Mutants of a minibinder against rice CML23

The target was the putative calcium-binding protein CML23 from Oryza sativa subsp. japonica.

Target sequence: MVASDEFRRVFGSFDQDGDGKISATELRLCVKASLGEDMPDEEVQALMALADTDGDGLLDEEEFVRLVTEMEADGDEEEDDDDETCRCLREAFAMYEMEGRGCITPLSLKLMLSKLGTHLDVAECQAMICRFDMNGDGVLTFDEFKTMMMA

Starting minibinder, the first template: SPSAEARRYFVLLLLFPVAVLAAKRGYPSRREWRLIRRILRNARREGVDLDKLIKLLEKAAKQIPGAERVIRRIKEIIREVKAEPPQ

The two are predicted to dock like this:
């Protein structure tokens, strides 16, 4: 049985007037029926805003099937998640990194925190790095950072 | 402890790049939410004060327009992690 056929059947069960569209309230019910996830209202509204290409506040069957298919694919819990997550984190880290060094220095830590509204001096940032700096070189590598976060 | 205090700031630095990327690509994936939950569980285990982390998140959220929904969900996850039995 093809999973998309199941999702289309679920969509049809909530499309009572047969107009081929569902509301945000119906989307919440459809996702719960399709994937077993009970989403908060804020998450439902975010998904509607992402998937509603014509801006009418409703989803058609194709948009719904695409959305839940993507959600189902992202539910993989295998070891490859850690590699994909590492790549994602490296990409995000590059938004804040200083000149492509691939490590956290006391200065880069200070600057990154300042962008988030937290203002520490360089000596405080150096002390923070030293607590987790395994090789004693005054910086924290991305691998050390990842290990600290995920251990 | 000083190590737990330092870890709190590093957790902040990890969570906000994820939120910024999610704002550019839409909502975070289920894989990203599993990562966030794993990070928060580890932080709790290592003694990070999750209430202080929430305050840092609220302050940082003012610096990133459009991340409000993601940050609100992260705070809900923090409360769920705090309510879990010790492991």
């Amino acid at each position: 049985m093809v999973a998309s056929d199941e999702f289309r059947r679920v969509f049809g069960s909530f499309d009572q007037d047969g107009d081929g569209k569902i509301s945000a309230t119906e989307l919440r019910l459809c996702v719960k029926a399709s994937l077993g996830e009970d989403m908060p209202d804020e998450e439902v509204q975010a998904l509607m805003a992402l998937a509603d290409t014509d801006g009418d506040g409703l989803l058609d069957e194709e948009e719904f099937v695409r959305l839940v298919t993507e959600m189902e694919a992202d539910g993989d819990e295998e070891e490859d998640d850690d590699d994909e997550t590492c790549r994602c984190l490296r990409e995000a880290f590059a938004m804040y990194e200083m000149e492509g060094r691939g490590c956290i220095t006391p200065l880069s830590l200070k600057l990154m925190l300042s962008k988030l509204g937290t203002h520490l001096d360089v000596a405080e940032c150096q002390a923070m790095i030293c607590r987790f700096d395994m090789n004693g070189d005054g910086v924290l590598t991305f691998d050390e950072f990842k290990t600290m976060m995920m251990a | 402890s000083p190590s737990a205090e330092a870890r709190r700031y590093f957790v902040l630095l990890l969570l906000f790049p994820v939120a910024v990327l999610a704002a550019k690509r839409g909502y975070p994936s289920r894989r990203e939410w599993r990562l966030i939950r794993r990070i928060l569980r580890n932080a709790r285990r290592e003694g990070v004060d999750l209430d202080k982390l929430i305050k840092l998140l609220e302050k940082a959220a003012k610096q990133i327009p459009g991340a409000e929904r993601v940050i609100r969900r992260i705070k809900e996850i923090i409360r769920e992690v705090k309510a879990e039995p010790p492991q």

All structures were generated computationally, and the effects on binding were predicted from them rather than measured.

The first mutant combined I39V and N42F in binder helix 2 and gave a large predicted loss. N42 had hydrogen-bonded to the backbone of target M148 and M149, while I39 only grazed M149. Phenylalanine cannot make such bonds, a plausible cause, but the mutant could not be placed reliably on the target and neither mutation was tested alone.

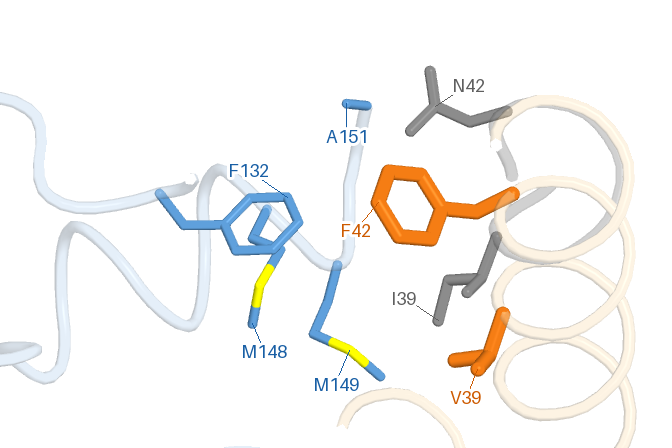
N42F and I39V near target F132, M148, M149 and A151, with old side chains gray, new ones orange and target residues blue. These views use one predicted model apiece and draw its polar contacts as dashes; only those that persist from model to model count as bonds in the text.

Y9V in helix 1 and R69L in helix 4 sharply reduced predicted binding. Y9 had lain against target L113, T118, L120 and M128, whereas R69 had no consistent partner. Valine may be too short to span that largely nonpolar patch, although no dependable binding mode emerged to check this.

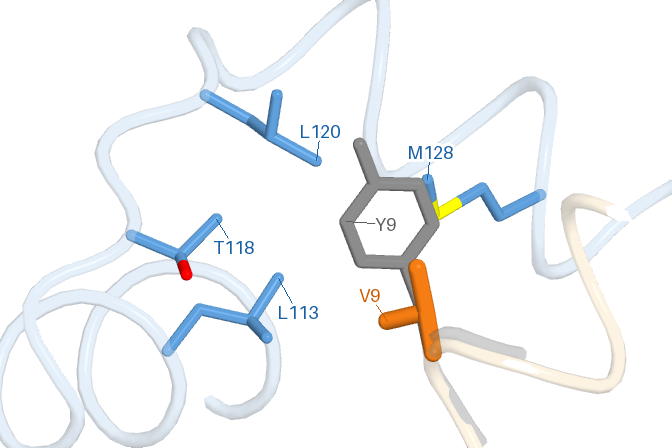
Y9V beside target L113, T118, L120 and M128.

With L13M in helix 1 and K59W in helix 3, predicted affinity fell steeply. L13 had nestled among target L109, M112 and L113, and K59 had rested on target G117. The mutant's placement was uncertain, so a poorly fitting methionine could not be distinguished from an oversized tryptophan. The starting design remained the template.

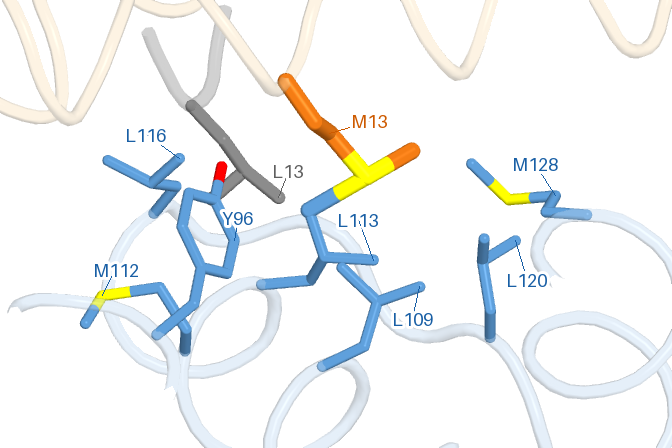
L13M among target residues including L109, M112 and L113.

S3D and F16A, both in helix 1, brought a slight predicted gain and were carried forward. D3 formed a salt bridge with target R131, which serine had only brushed. A16 kept the contact with target L116, and binder A60 gained a backbone hydrogen bond to that leucine. Either the charge pair or the smaller side chain could have helped.

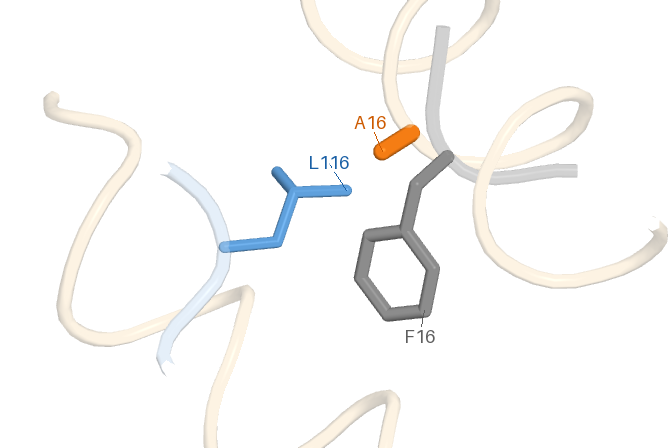
F16A beside target L116.

A6D, in helix 1, was predicted to be severely damaging. Alanine had sat against target M128 and F132. Aspartate kept M128 and paired with target R131, but binder D3 lost its own bridge to that arginine, and binder R7 and Y9 lost interactions too. The likely reading is that a charge suited this hydrophobic spot poorly and merely took over a neighbor's partner.

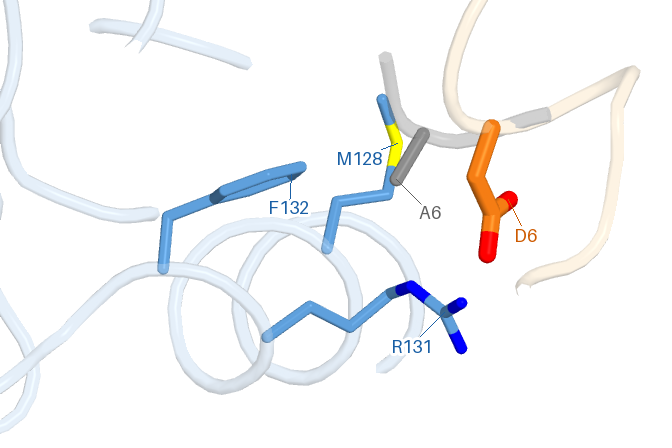
A6D with target M128, R131 and F132.

P17A and L21K in helix 1, together with I64L in the loop after helix 3, improved predicted binding and defined a new template. Proline had touched target Y96; alanine also reached target A92 and M95, and its backbone hydrogen-bonded to Y96. K21 lay along target E91 and M95, while L64 stayed on target L116. Replacing proline restores a backbone NH and may have relaxed the helix, but the gain belongs to the three mutations jointly.

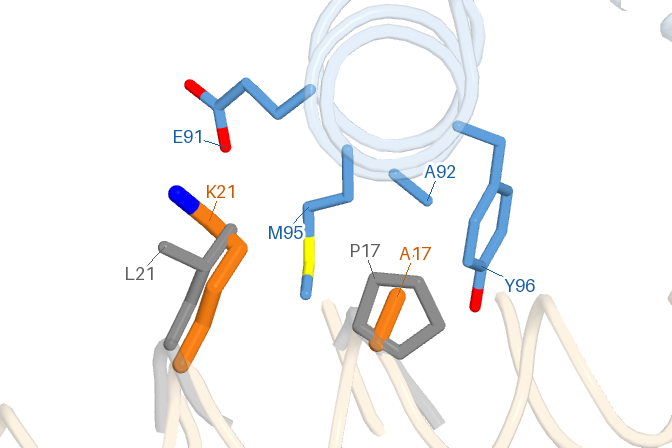
P17A and L21K with target E91, A92, M95 and Y96.

L13V in helix 1 and R69E in helix 4 left predicted binding essentially unchanged and were not kept. Valine preserved leucine's contacts with target Y96, M112 and L113 and added L116, suggesting that a shorter aliphatic group could serve here. E69 gave up the arginine's hydrogen bond to the backbone of target A49 without evident net cost.

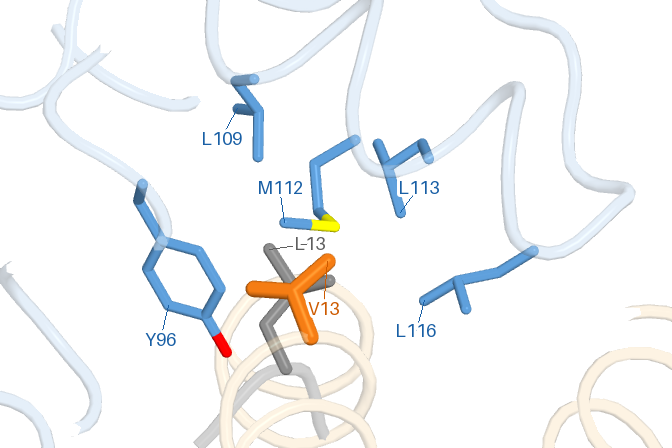
L13V among target Y96, L109, M112, L113 and L116.

The pairing of A16M in helix 1 with G26Y in the following loop was predicted to be tolerated, without displacing the template. Methionine met target L116 as alanine had, and tyrosine found no lasting partner. The binder shifted on the target, trading some contacts for others, so the added bulk apparently bought nothing overall.

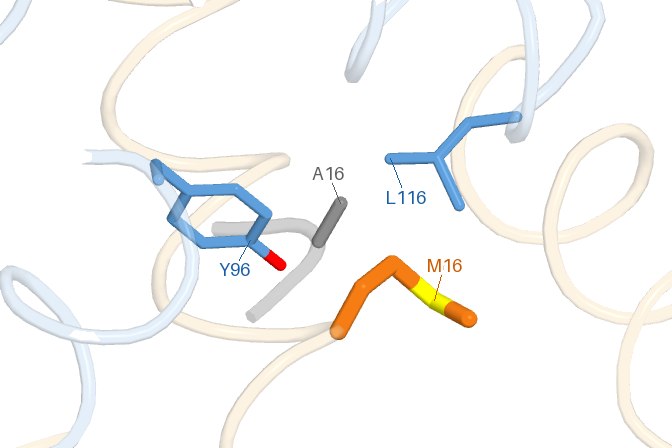
A16M near target Y96 and L116.

A mutant carrying Y9M in helix 1 and L35Y in helix 2 was predicted to bind about as well as the template, which stayed in place. M9 still covered target L113, T118 and M128, though not L120, suggesting that nonpolar reach mattered more than a ring. Y35 exchanged leucine's contacts with target C88, L89 and M150 for a hydrogen bond to target E84.

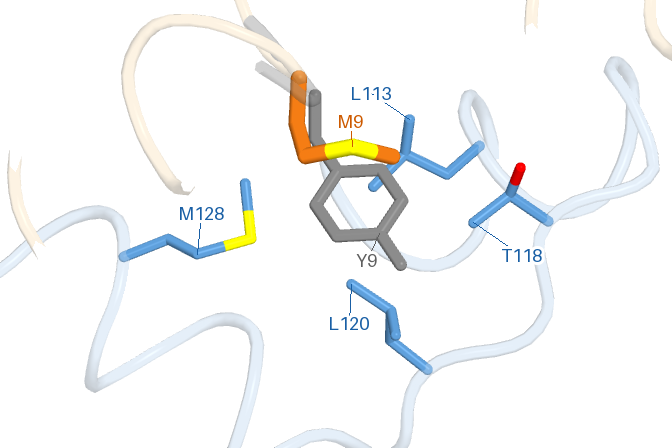
Y9M beside target L113, T118, L120 and M128.

K21E in helix 1 and Q63N in helix 3 made little difference to predicted affinity and were dropped. E21 put a negative charge near target E91, and N63 retained target K115 but no longer reached L116. Both changes looked unfavorable, though new hydrogen bonds from binder Y27 to target E37 and D38 may have compensated.

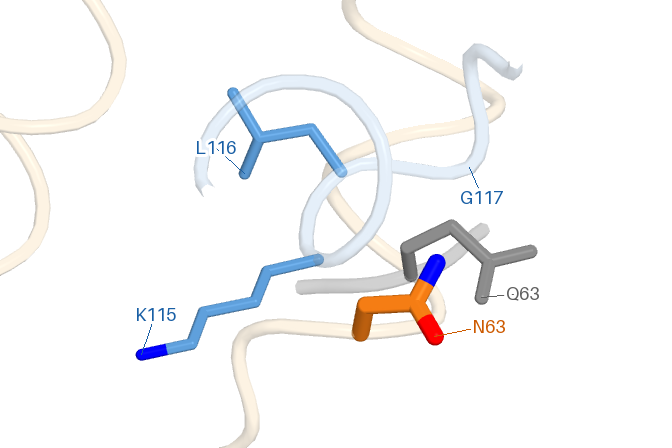
Q63N beside target K115, L116 and G117.

With L14Y in helix 1, predicted affinity rose, and this mutant became the template. Tyrosine kept leucine's contacts with target L89 and M149 and extended to A92. Elsewhere, binder A6 gained contact with target F132, and binder L35 with target T85. As the sole mutation, L14Y accounted for the gain, probably because the ring filled this nonpolar site more completely.

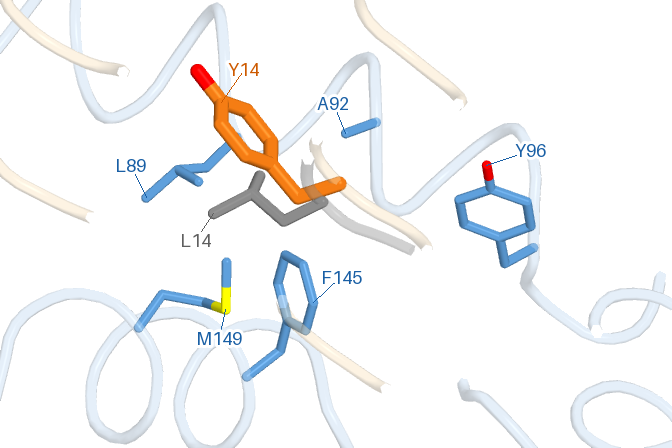
L14Y among target L89, A92, Y96, F145 and M149.

The helix 1 mutations L12E, A16I and K21S produced a predicted loss. E12 no longer engaged target L116, although I16 still did, and S21 gave up the salt bridge that lysine made with target E91 in this template. Since an earlier mutant had tolerated K21E, suspicion falls more on the changes around L116, where a charge replaced a leucine and a branched side chain replaced alanine.

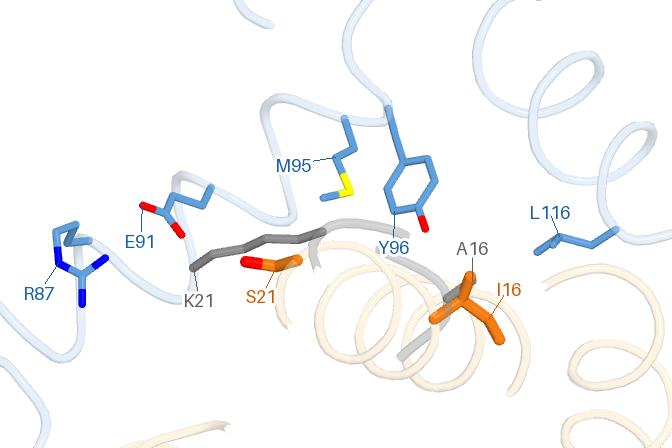
A16I and K21S with target R87, E91, M95, Y96 and L116.

Y27R, in the loop between helices 1 and 2, was predicted to be neutral and was not retained. Tyrosine had leaned on target E43. Arginine instead hydrogen-bonded to the backbone of target L50 and A51 and paired with target E63, but it also approached the positive target R66. That repulsion, and the loss of a salt bridge between binder R34 and target D81, may have cancelled the benefit.

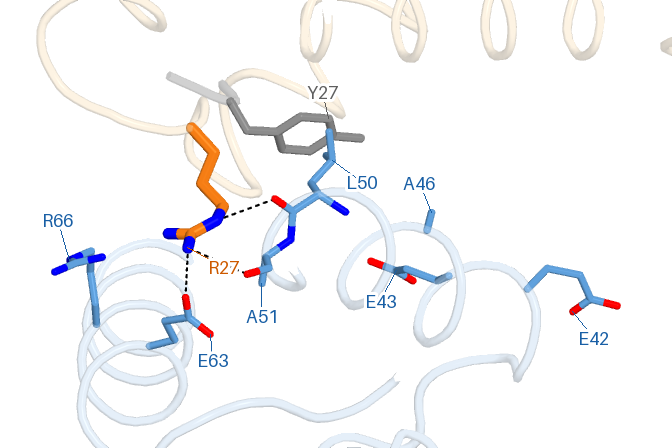
Y27R with target residues including E43, L50, A51, E63 and R66.

R7W in helix 1, with I39L and N42W in helix 2, reduced predicted binding. W7 stayed against target F132 and M148, and W42 against target A151, but the hydrogen bonds from these positions to the backbone of target M148 and M149 disappeared. L39 also lost target M150. Aromatic bulk seems to have been a poor substitute for those polar bonds, although the individual effects were not separated.

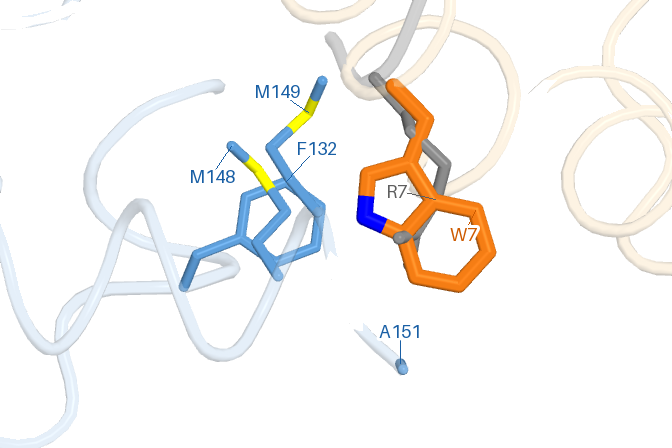
R7W near target F132, M148, M149 and A151.

The mutant with A60L in helix 3 and L64F in the next loop was predicted to bind more weakly. Both original side chains had fitted against target L116, whereas their larger replacements only skimmed it, and binder K59 lost contact with target G117. The extra volume may have held this part of the binder away from the target.

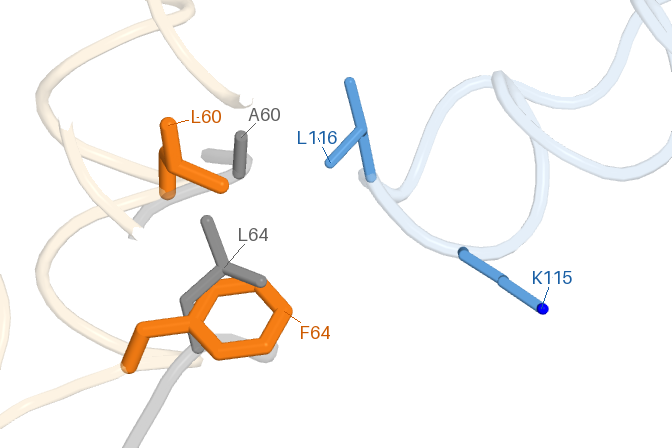
L64F and A60L beside target K115 and L116.

F10L and L13V in helix 1, plus K59E in helix 3, were predicted to be damaging. L10 stayed in the target's hydrophobic pocket but exchanged target M128 for F145. Binder positions 13 and 17 lost their backbone hydrogen bonds to target Y96, while E59 still touched target G117. Because L13V had been tolerated in another combination, F10L and K59E are the likelier causes, though neither was isolated.

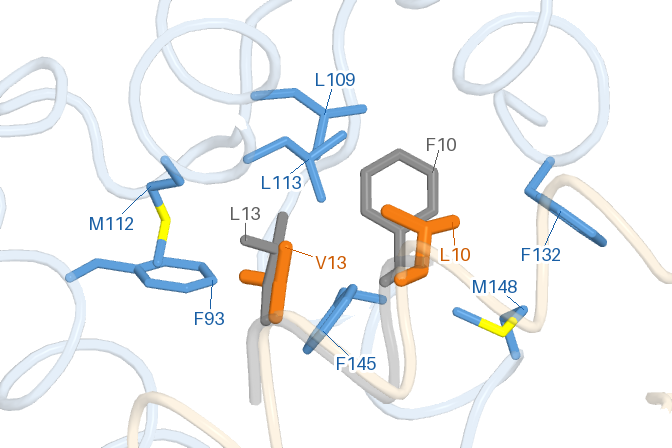
F10L and L13V among target F93, L109, M112, L113, F132, F145 and M148.

R30H and R34T in helix 2, with R73Y in helix 4, gave no appreciable predicted gain or loss, and the template was kept. H30 replaced a salt bridge to target E37 with hydrogen bonds to target E37 and E43. T34 lost the bridge to target D81, and position 73 moved from target P40 to A46. These particular charge pairs therefore appeared replaceable.

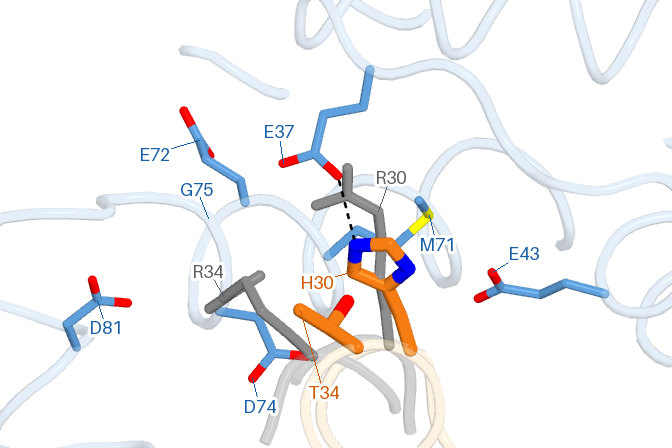
R30H and R34T with target residues including E37, E43, M71 and D81.

The best design overall was the template established by L14Y, which also carried S3D, F16A, P17A, L21K and I64L. It was predicted to bind far more tightly than the starting minibinder, and its interface was modelled with confidence.

Final sequence: SPDAEARRYFVLLYLAAVAVKAAKRGYPSRREWRLIRRILRNARREGVDLDKLIKLLEKAAKQLPGAERVIRRIKEIIREVKAEPPQ

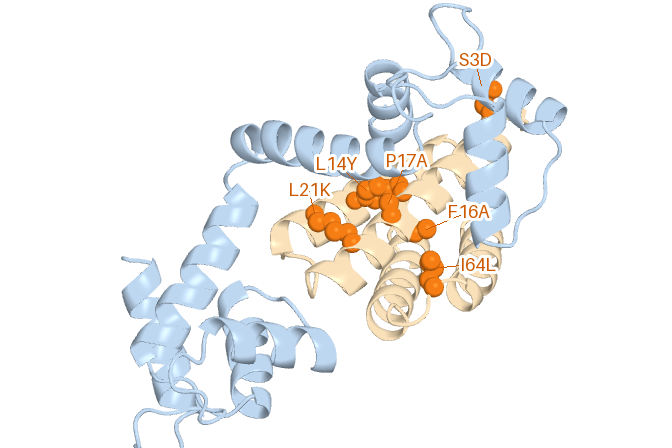
The final complex, with the target pale blue, the binder pale orange and side chains that differ from the start shown as orange spheres.

Against CML23, the predictions favored a binder whose first helix presented closely fitted hydrophobic side chains to a surface rich in leucine and methionine. Binder position 9 was suited by a long side chain, tyrosine or methionine, position 10 by phenylalanine, position 13 by leucine or possibly valine, and position 14 by tyrosine over leucine. Alanine served at positions 6 and 17, close against target M128 and Y96 respectively. Target L116 was well enclosed by the modestly sized nonpolar groups of binder L12, A16, A60 and L64.

Around this core, the favored design kept binder R7 and N42 as hydrogen-bond partners for the target backbone at M148 and M149, and paired binder D3 with target R131. Charged contacts from binder positions 21, 27, 30 and 34 appeared to matter less. The clearest thing to avoid was aspartate at position 6. Predicted losses from combined mutations also cautioned against valine at 9, leucine at 10, a charge at 12, aromatic replacements at 7 and 42, added bulk at 60 and 64, and the pairing of L13M with K59W.